# Substitutions at the interface of a minibinder and a bacterial polyketide cyclase/dehydrase

A phenylalanine projected from a helix of the target, a bacterial polyketide cyclase/dehydrase, and met both the first and third helices of an 84-residue minibinder. Around it lay a largely hydrophobic surface formed mainly by helices and loops. All structures and binding outcomes described here came from computational prediction, and none was measured.

Target sequence: MPQVLEQSIQINATATVVERCISDLALMQRWLNPVLRCEPVSESWSTDVGSESRFIIQIPLLKPTLNSVVVERQPGLVVWEFKGFFQGRDRWECQPTEKGTLLLNRFEFDIPNPLVSWGFNTFAASWTKEDMQAQLRRLKRVAENS

Starting binder sequence: SQKGLATWLVIYFGVDVGEKYLNGELKGQQIKDAKKALQLILAMAQKNLAEVEASDDKDRDKKAAVLKANIKYIKKVLKKIDND

Structure prediction before any mutation:
Amino acid sequence: MPQVLEQSIQINATATVVERCISDLALMQRWLNPVLRCEPVSESWSTDVGSESRFIIQIPLLKPTLNSVVVERQPGLVVWEFKGFFQGRDRWECQPTEKGTLLLNRFEFDIPNPLVSWGFNTFAASWTKEDMQAQLRRLKRVAENS
Amino acid sequence: SQKGLATWLVIYFGVDVGEKYLNGELKGQQIKDAKKALQLILAMAQKNLAEVEASDDKDRDKKAAVLKANIKYIKKVLKKIDND
């Protein structure tokens, strides 16, 4: 069954600024976990529907890779579908508020191999939640300083 | 913790390399490289198991069971590589 991680953060910046942080590759590289590399499959980066990208854990030799494609795109909304060592969807939504923007992230995934899934739930699930929270806090800093 | 993530990555890599071999996705030098990688991953898994078994972790037995299953899997793949 898919697992779902949902998180939100209030950011003191406009929805346009926050959306740029989740759609511009150079800005994304400022808040993603440094061990992750994100790159377009084509020569240029885009968040248009159908745009493909790779998320690579930069561990020498094996470099586990998620392949992703944008499946939904609207102002303030980007949804990636991904496959690899996880599979599922990563949904990012910017909601304007009186004090700026509420950023919502819904990460829906499963791990098809039972041994890998058992290992994840035993050793890594809490780290993944903590890492996602840390990335949201870094994104907040990037957005509020731009 | 970072140790938890590192342990899961050991499990993931062992299964990823092992499955690629078992599915016939590796050829020639790639098989030799995979064997070396599995040997390294096995050593890391055995070290992680020893650390878990020596710990007072509340989840010690559950964690050890996962690592023992991972080690058994890697040894099975290595044996098959040697027999093929």

Each variant was built on the running best, initially the starting design, and compared with it. Substitutions were carried forward only where stated.

## Helix 1 and the flanking contacts of helix 3

Binding was evaluated for p.Leu9Lys, which was predicted neither to help nor to hurt. Both the old and the new side chain at this helix 1 position lay against target Ile59, suggesting that the hydrocarbon stem of lysine could stand in for leucine.

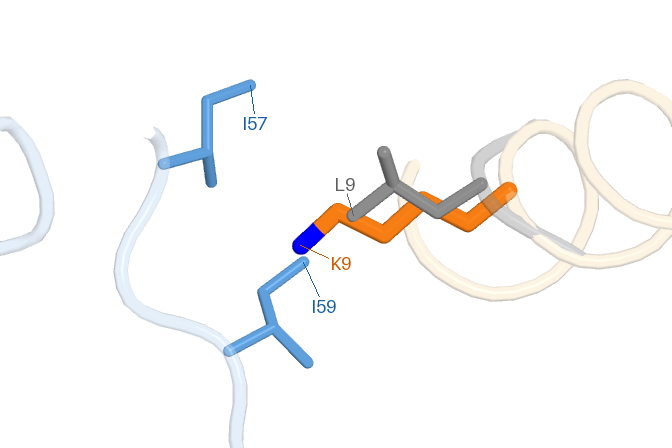
The p.Leu9Lys site is shown with the old side chain in gray, the new one in orange, and target Ile57 and Ile59 in blue. Dashes in these pictures mark polar contacts in a single prediction; a bond that most other predictions lack is treated as absent in the text.

The variant combining p.Phe13Ile and p.Lys63Glu was predicted to be a severely impaired binder. Binder residue 13 exchanged target Leu62 and Pro64 for Ile59, and binder Ile11 lost target Leu115. On helix 3, Glu63 kept the contacts of lysine with target Thr122 and Phe123 but reversed the charge. Either the branched isoleucine or the acidic group could have been responsible.

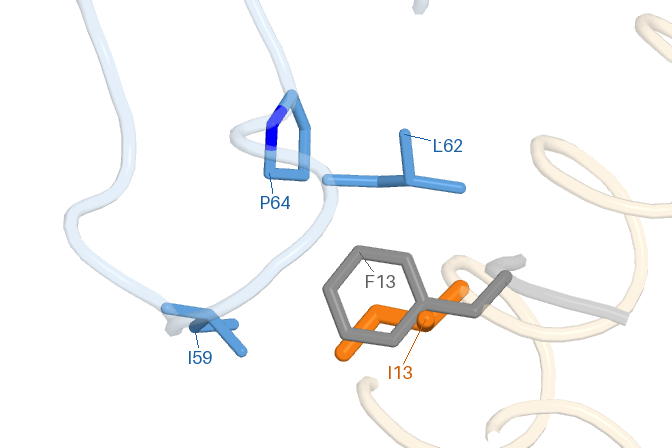
The p.Phe13Ile substitution is shown with target Ile59, Leu62 and Pro64.

With p.Gly4Leu and p.Phe13Met together, modelled target engagement was comparable to the running best. Binder Gly4 had only grazed target Phe123 and Ala124, whereas leucine rested on Phe123. Binder Met13 kept target Leu62 but not Pro64. The two changes may have been individually minor or may have offset each other.

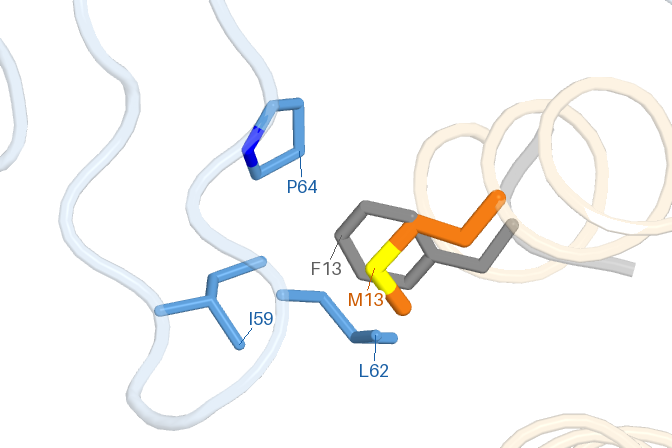
The p.Phe13Met substitution is shown with target Ile59, Leu62 and Pro64.

Evaluated alone, p.Phe13Leu made little difference to predicted binding. Like methionine, leucine retained target Leu62 and gave up Pro64, implying that this loop did not require an aromatic partner.

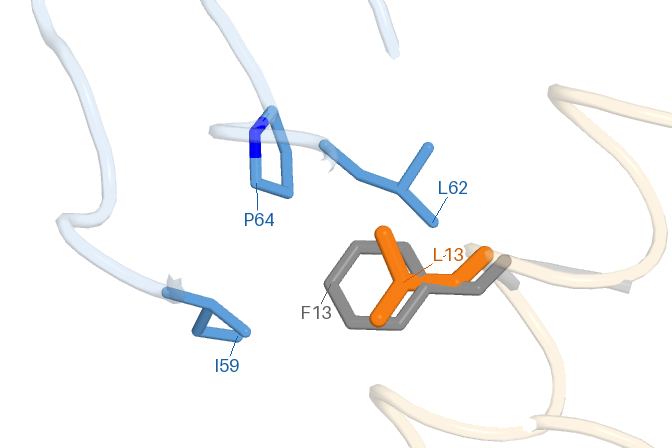
Target Ile59, Leu62 and Pro64 are drawn around p.Phe13Leu.

For p.Leu9Tyr with p.Val66Trp, the computed verdict was a much weaker binder. Binder Leu9 had touched target Ile59, and Val66 on helix 3 had nestled among target Trp118, Thr122 and Phe123. The variant could not be placed reliably, so its contacts were unknown. Crowding by tryptophan in a space suited to valine was plausible, but the tyrosine could also have contributed.

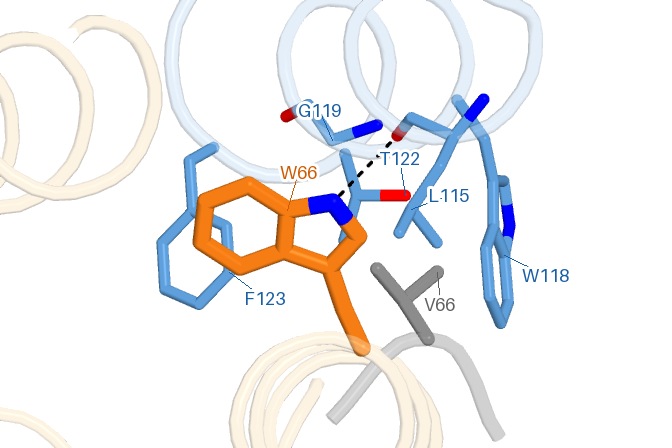
The p.Val66Trp site is shown with target Leu115, Trp118, Gly119, Thr122 and Phe123.

The p.Val15Glu substitution reduced predicted engagement. Glutamate preserved the contacts of valine with target Asn113, Leu115 and Val116 and added a hydrogen bond to Asn113, while binder Tyr73 lost target Leu115. The new bond probably did not repay the cost of holding a charge against two hydrophobic side chains.

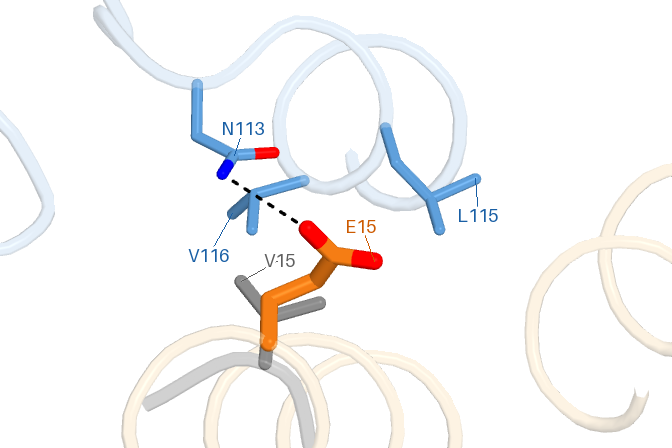
The p.Val15Glu substitution is shown with target Asn113, Leu115 and Val116.

Binding was evaluated for p.Ile11Thr with p.Phe13Met, a pairing predicted to hurt it. Binder Ile11 had bridged target Leu115 and Phe123, but the smaller, more polar threonine reached only Leu115. Binder Met13 again kept only target Leu62. Because that methionine had been tolerated in another pairing, the threonine was the likelier cause.

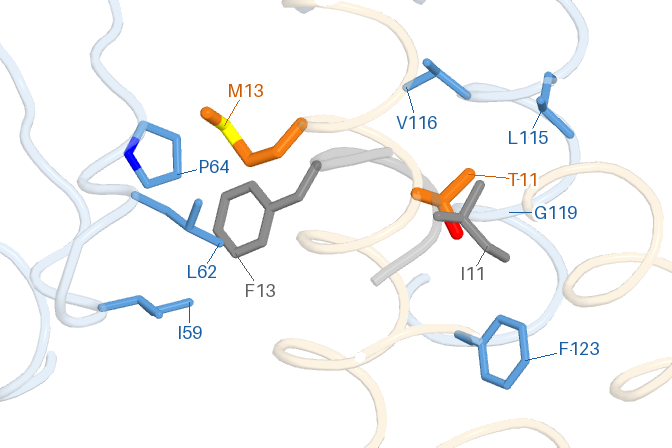
The p.Ile11Thr and p.Phe13Met sites are shown with target residues including Leu62, Pro64, Leu115 and Phe123.

The p.Gly4Asp variant was modelled as a roughly equivalent binder. Aspartate leaned on target Phe123, which glycine had only brushed. Together with the earlier leucine, this suggested a position largely indifferent to side-chain chemistry.

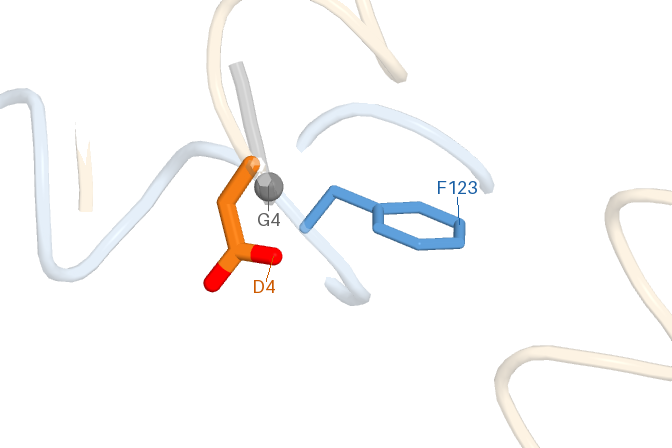
The p.Gly4Asp substitution is shown beside target Phe123.

With p.Leu5Ala, predicted engagement fell far below the running best. Binder Leu5 had rested against target Trp127, and the alanine variant yielded no dependable bound arrangement. A methyl group was presumably too short to support this end of helix 1 against the indole ring.

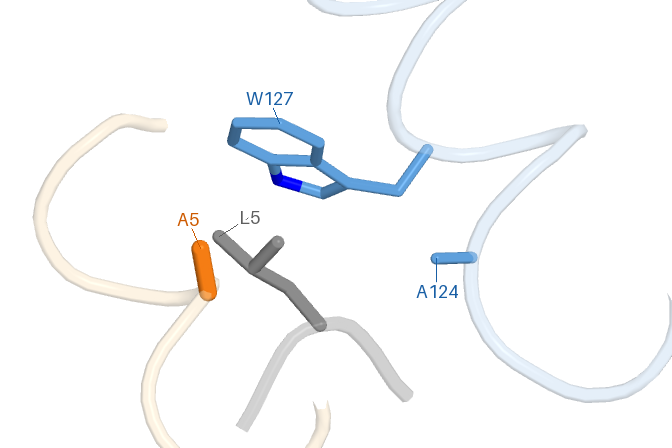
The p.Leu5Ala variant is laid onto the earlier design's pose, with target Ala124 and Trp127.

## The periphery on helices 2 and 3

On evaluation, p.Tyr73His neither helped nor hurt predicted binding appreciably. The helix 3 tyrosine had lain against target Leu115, which histidine scarcely reached, so that contact appeared to contribute little.

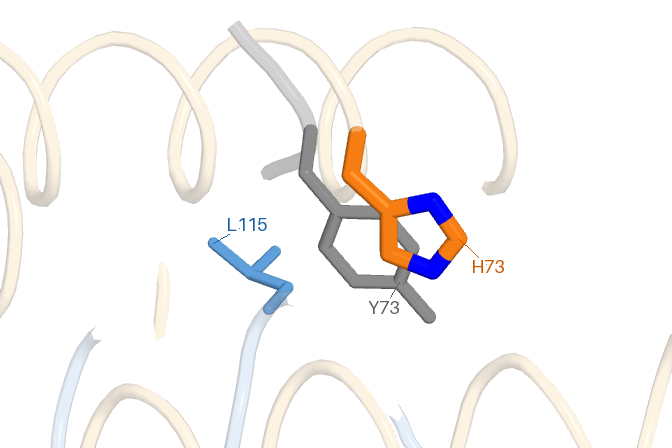
The p.Tyr73His substitution is shown beside target Leu115.

The p.Ala37Arg variant was predicted to be an improved binder and became the running best. Neither alanine nor arginine at this helix 2 position made a consistent target contact, so direct contacts did not explain the gain. Elsewhere, binder Leu9 gained target Pro64 and binder Met44 gained target Leu61, possibly reflecting closer seating against that loop.

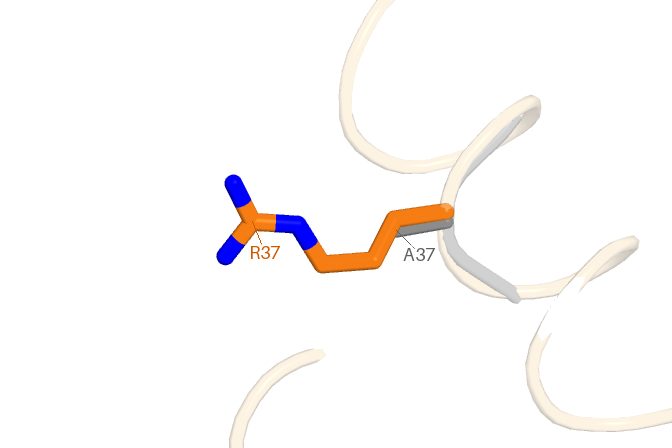
The p.Ala37Arg site is shown with the old binder laid onto the new pose and no target residue close enough to draw.

## The aromatic surface and its neighbouring loops

Introducing p.Leu67Lys sharply reduced modelled engagement relative to the new running best. Leucine on helix 3 had contacted target Phe123, whereas lysine found no stable partner. The binder shifted, and its Met44 lost target Leu61. Replacing a hydrophobic neighbour of the phenyl ring with a charged one apparently unsettled the wider interface.

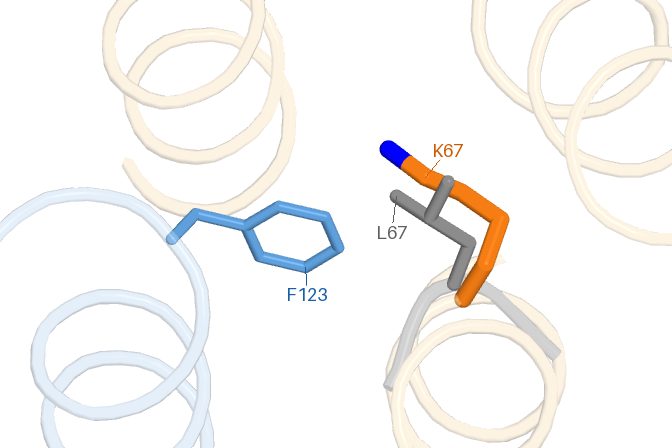
The p.Leu67Lys substitution is shown with target Phe123.

Binding was evaluated for p.Val66Arg with p.Leu67Val, which together were predicted to hurt it greatly. Both original residues had touched target Phe123, with binder Val66 also meeting target Trp118 and Thr122. No reliable complex emerged. Adding a long, charged side chain and shortening its neighbour probably disrupted this cluster, although their effects were not separated.

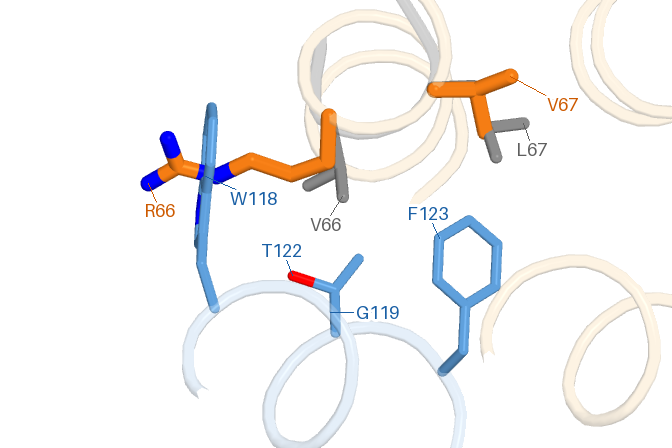
The variant carrying p.Val66Arg and p.Leu67Val is laid onto the earlier design's pose, with target Trp118, Gly119, Thr122 and Phe123.

For p.Leu9Arg, the computed verdict was an impaired binder. Arginine kept target Ile59 but lost Pro64, and binder Met44 lost target Leu61. Lysine had been tolerated here before those two contacts appeared, so the difference may have reflected either the changed background or the bulkier guanidinium group.

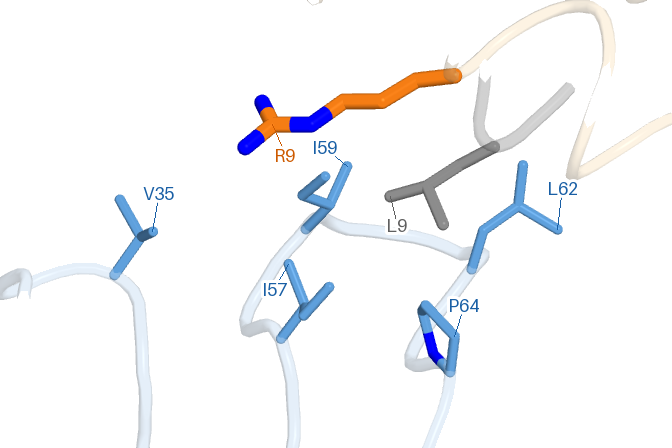
The p.Leu9Arg site is shown with target Val35, Ile57, Ile59, Leu62 and Pro64.

The p.Leu5Phe substitution improved predicted engagement and was carried forward alongside p.Ala37Arg. In the running best, leucine had touched target Ile59 and Trp127, whereas phenylalanine reached Ile57, Phe85, Phe86, Ala124 and Trp127. Binder Gln2, Trp8 and Leu9 gained target Trp127, Ile111 and Phe85, respectively, while binder Leu9 lost target Ile59 and binder Ile11 lost target Leu115. The progression from alanine through leucine to phenylalanine suggested that this aromatic hollow rewarded fuller occupation.

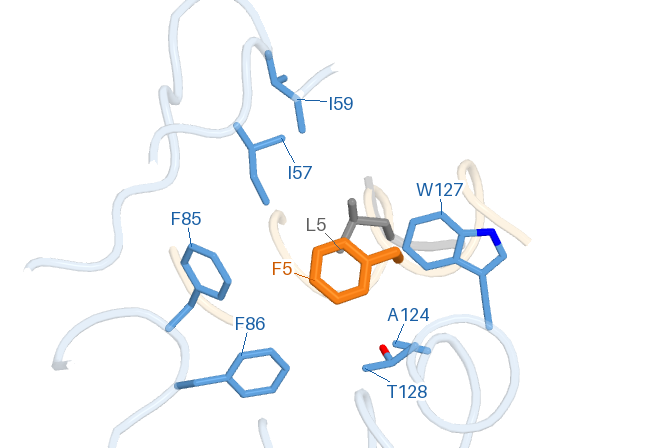
The p.Leu5Phe site is shown with target residues including Ile57, Phe85, Phe86, Ala124 and Trp127.

Evaluated together, p.Lys63Ile and p.Ala65Phe badly hurt predicted binding. Binder Lys63 had lain along target Thr122 and Phe123, and binder Ala65 against target Trp118. The variant had no trustworthy placement from which to read new contacts. Greater hydrophobicity was evidently not enough, perhaps because the phenyl ring crowded Trp118 or isoleucine fitted less well than flexible lysine.

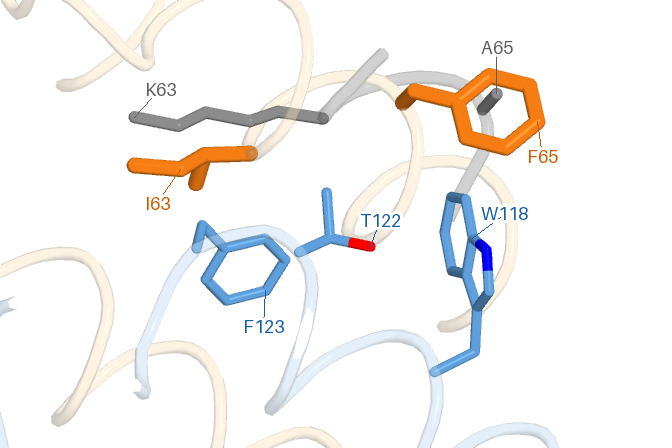
The p.Lys63Ile and p.Ala65Phe sites are shown with target Trp118, Thr122 and Phe123.

The p.Ile11Ala variant was predicted to be a far poorer binder. Isoleucine had contacted target Phe123, but alanine made no lasting contact and the binder moved. Binder Phe5 lost target Ala124, binder Met44 lost target Leu62, and binder Trp8 lost its hydrogen bond to the target Val116 backbone. Consistent with the threonine variant, hydrophobic bulk here seemed to hold helix 1 in register.

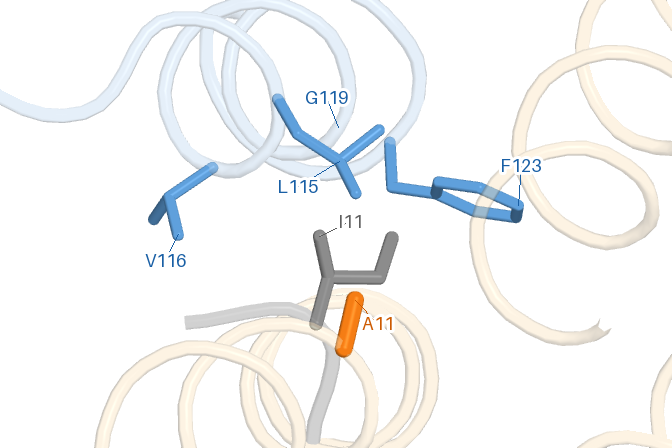
Target Leu115, Val116, Gly119 and Phe123 are drawn around p.Ile11Ala.

With p.Trp8Leu, computed engagement was greatly reduced. Tryptophan had filled a pocket lined by target Phe85, Phe86, Ile111, Val116, Gly119, Phe120 and Ala124, and had hydrogen-bonded to the Val116 backbone. Leucine retained only Phe85, Gly119 and Phe120. Binder Leu9 and Ile11 regained target Ile59 and Leu115, respectively, while binder Phe5 lost target Ala124. The pocket probably favored both the breadth of the indole and its hydrogen-bond donor.

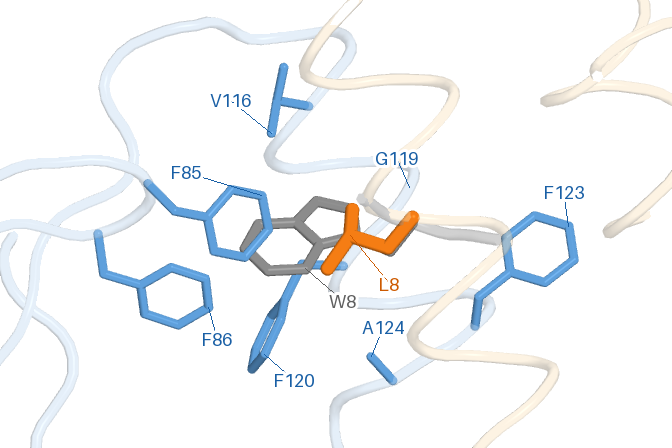
The p.Trp8Leu site is shown with target residues including Phe85, Phe86, Val116, Gly119 and Phe120.

Binding was evaluated for p.Gln2Ile with p.Phe13Glu, which together were predicted to help, and both were kept. Binder residue 2 still met target Trp127, and residue 13 still met target Leu62 and Pro64. Binder Leu9 gained target Ile59 and binder Arg37 gained target Leu62, while binder Phe5 lost target Ala124. Isoleucine may have suited the indole better, or glutamate may have helped orient Arg37, but neither substitution was tested alone.

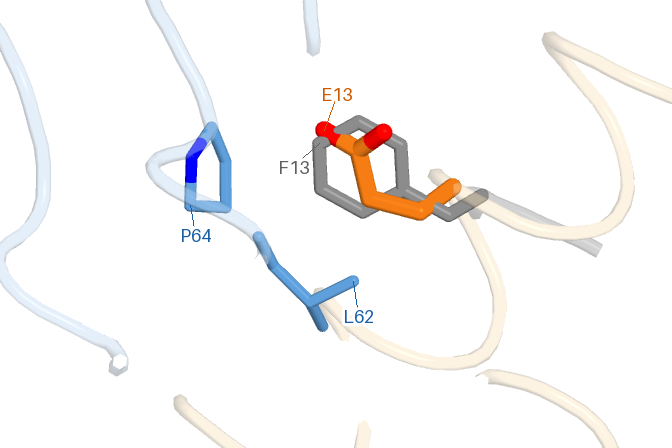
The p.Phe13Glu substitution is shown with target Leu62 and Pro64.

## The assembled interface

The best design overall carried p.Gln2Ile, p.Leu5Phe, p.Phe13Glu and p.Ala37Arg. Its predicted binding was far better than that of the starting design, and its interface was modelled with confidence.

Final binder sequence: SIKGFATWLVIYEGVDVGEKYLNGELKGQQIKDAKKRLQLILAMAQKNLAEVEASDDKDRDKKAAVLKANIKYIKKVLKKIDND

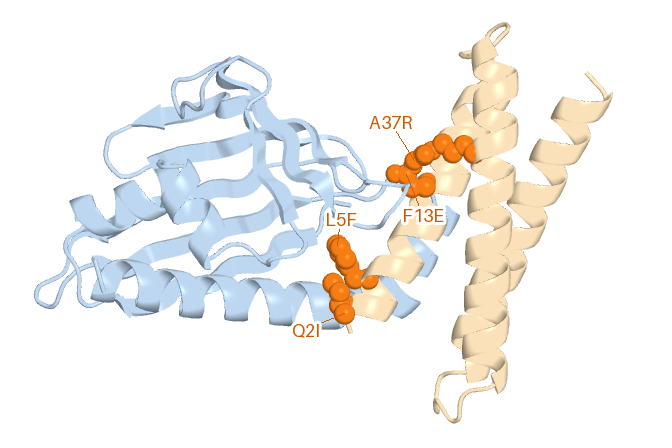
The final complex is shown with the target in pale blue, the binder in pale orange and the side chains that differ from the start as orange spheres.

On helix 1, the predictions favored tryptophan at position 8, filling the pocket beside target Phe85 and Phe120 and bonding to the Val116 backbone. They also favored phenylalanine at position 5, which in the final model lay against target Ile57 and Trp127. Target Phe123 was best served by aliphatic neighbours, namely binder Ile11, Leu67 and probably Val66. Valine was preferred to glutamate at binder position 15, and leucine to arginine at position 9.

At the binder's edges, the predictions favored Arg37, which ultimately hydrogen-bonded to the backbone of target Leu61 and Leu62, and the combination of Ile2 and Glu13. Binder positions 4, 13 and 73 allowed some variety. The predictions argued against shrinking binder residues 5, 8 or 11 and against placing charge at 15 or 67. On the evidence of paired substitutions only, they also discouraged enlarging residues 65 or 66 and replacing Lys63.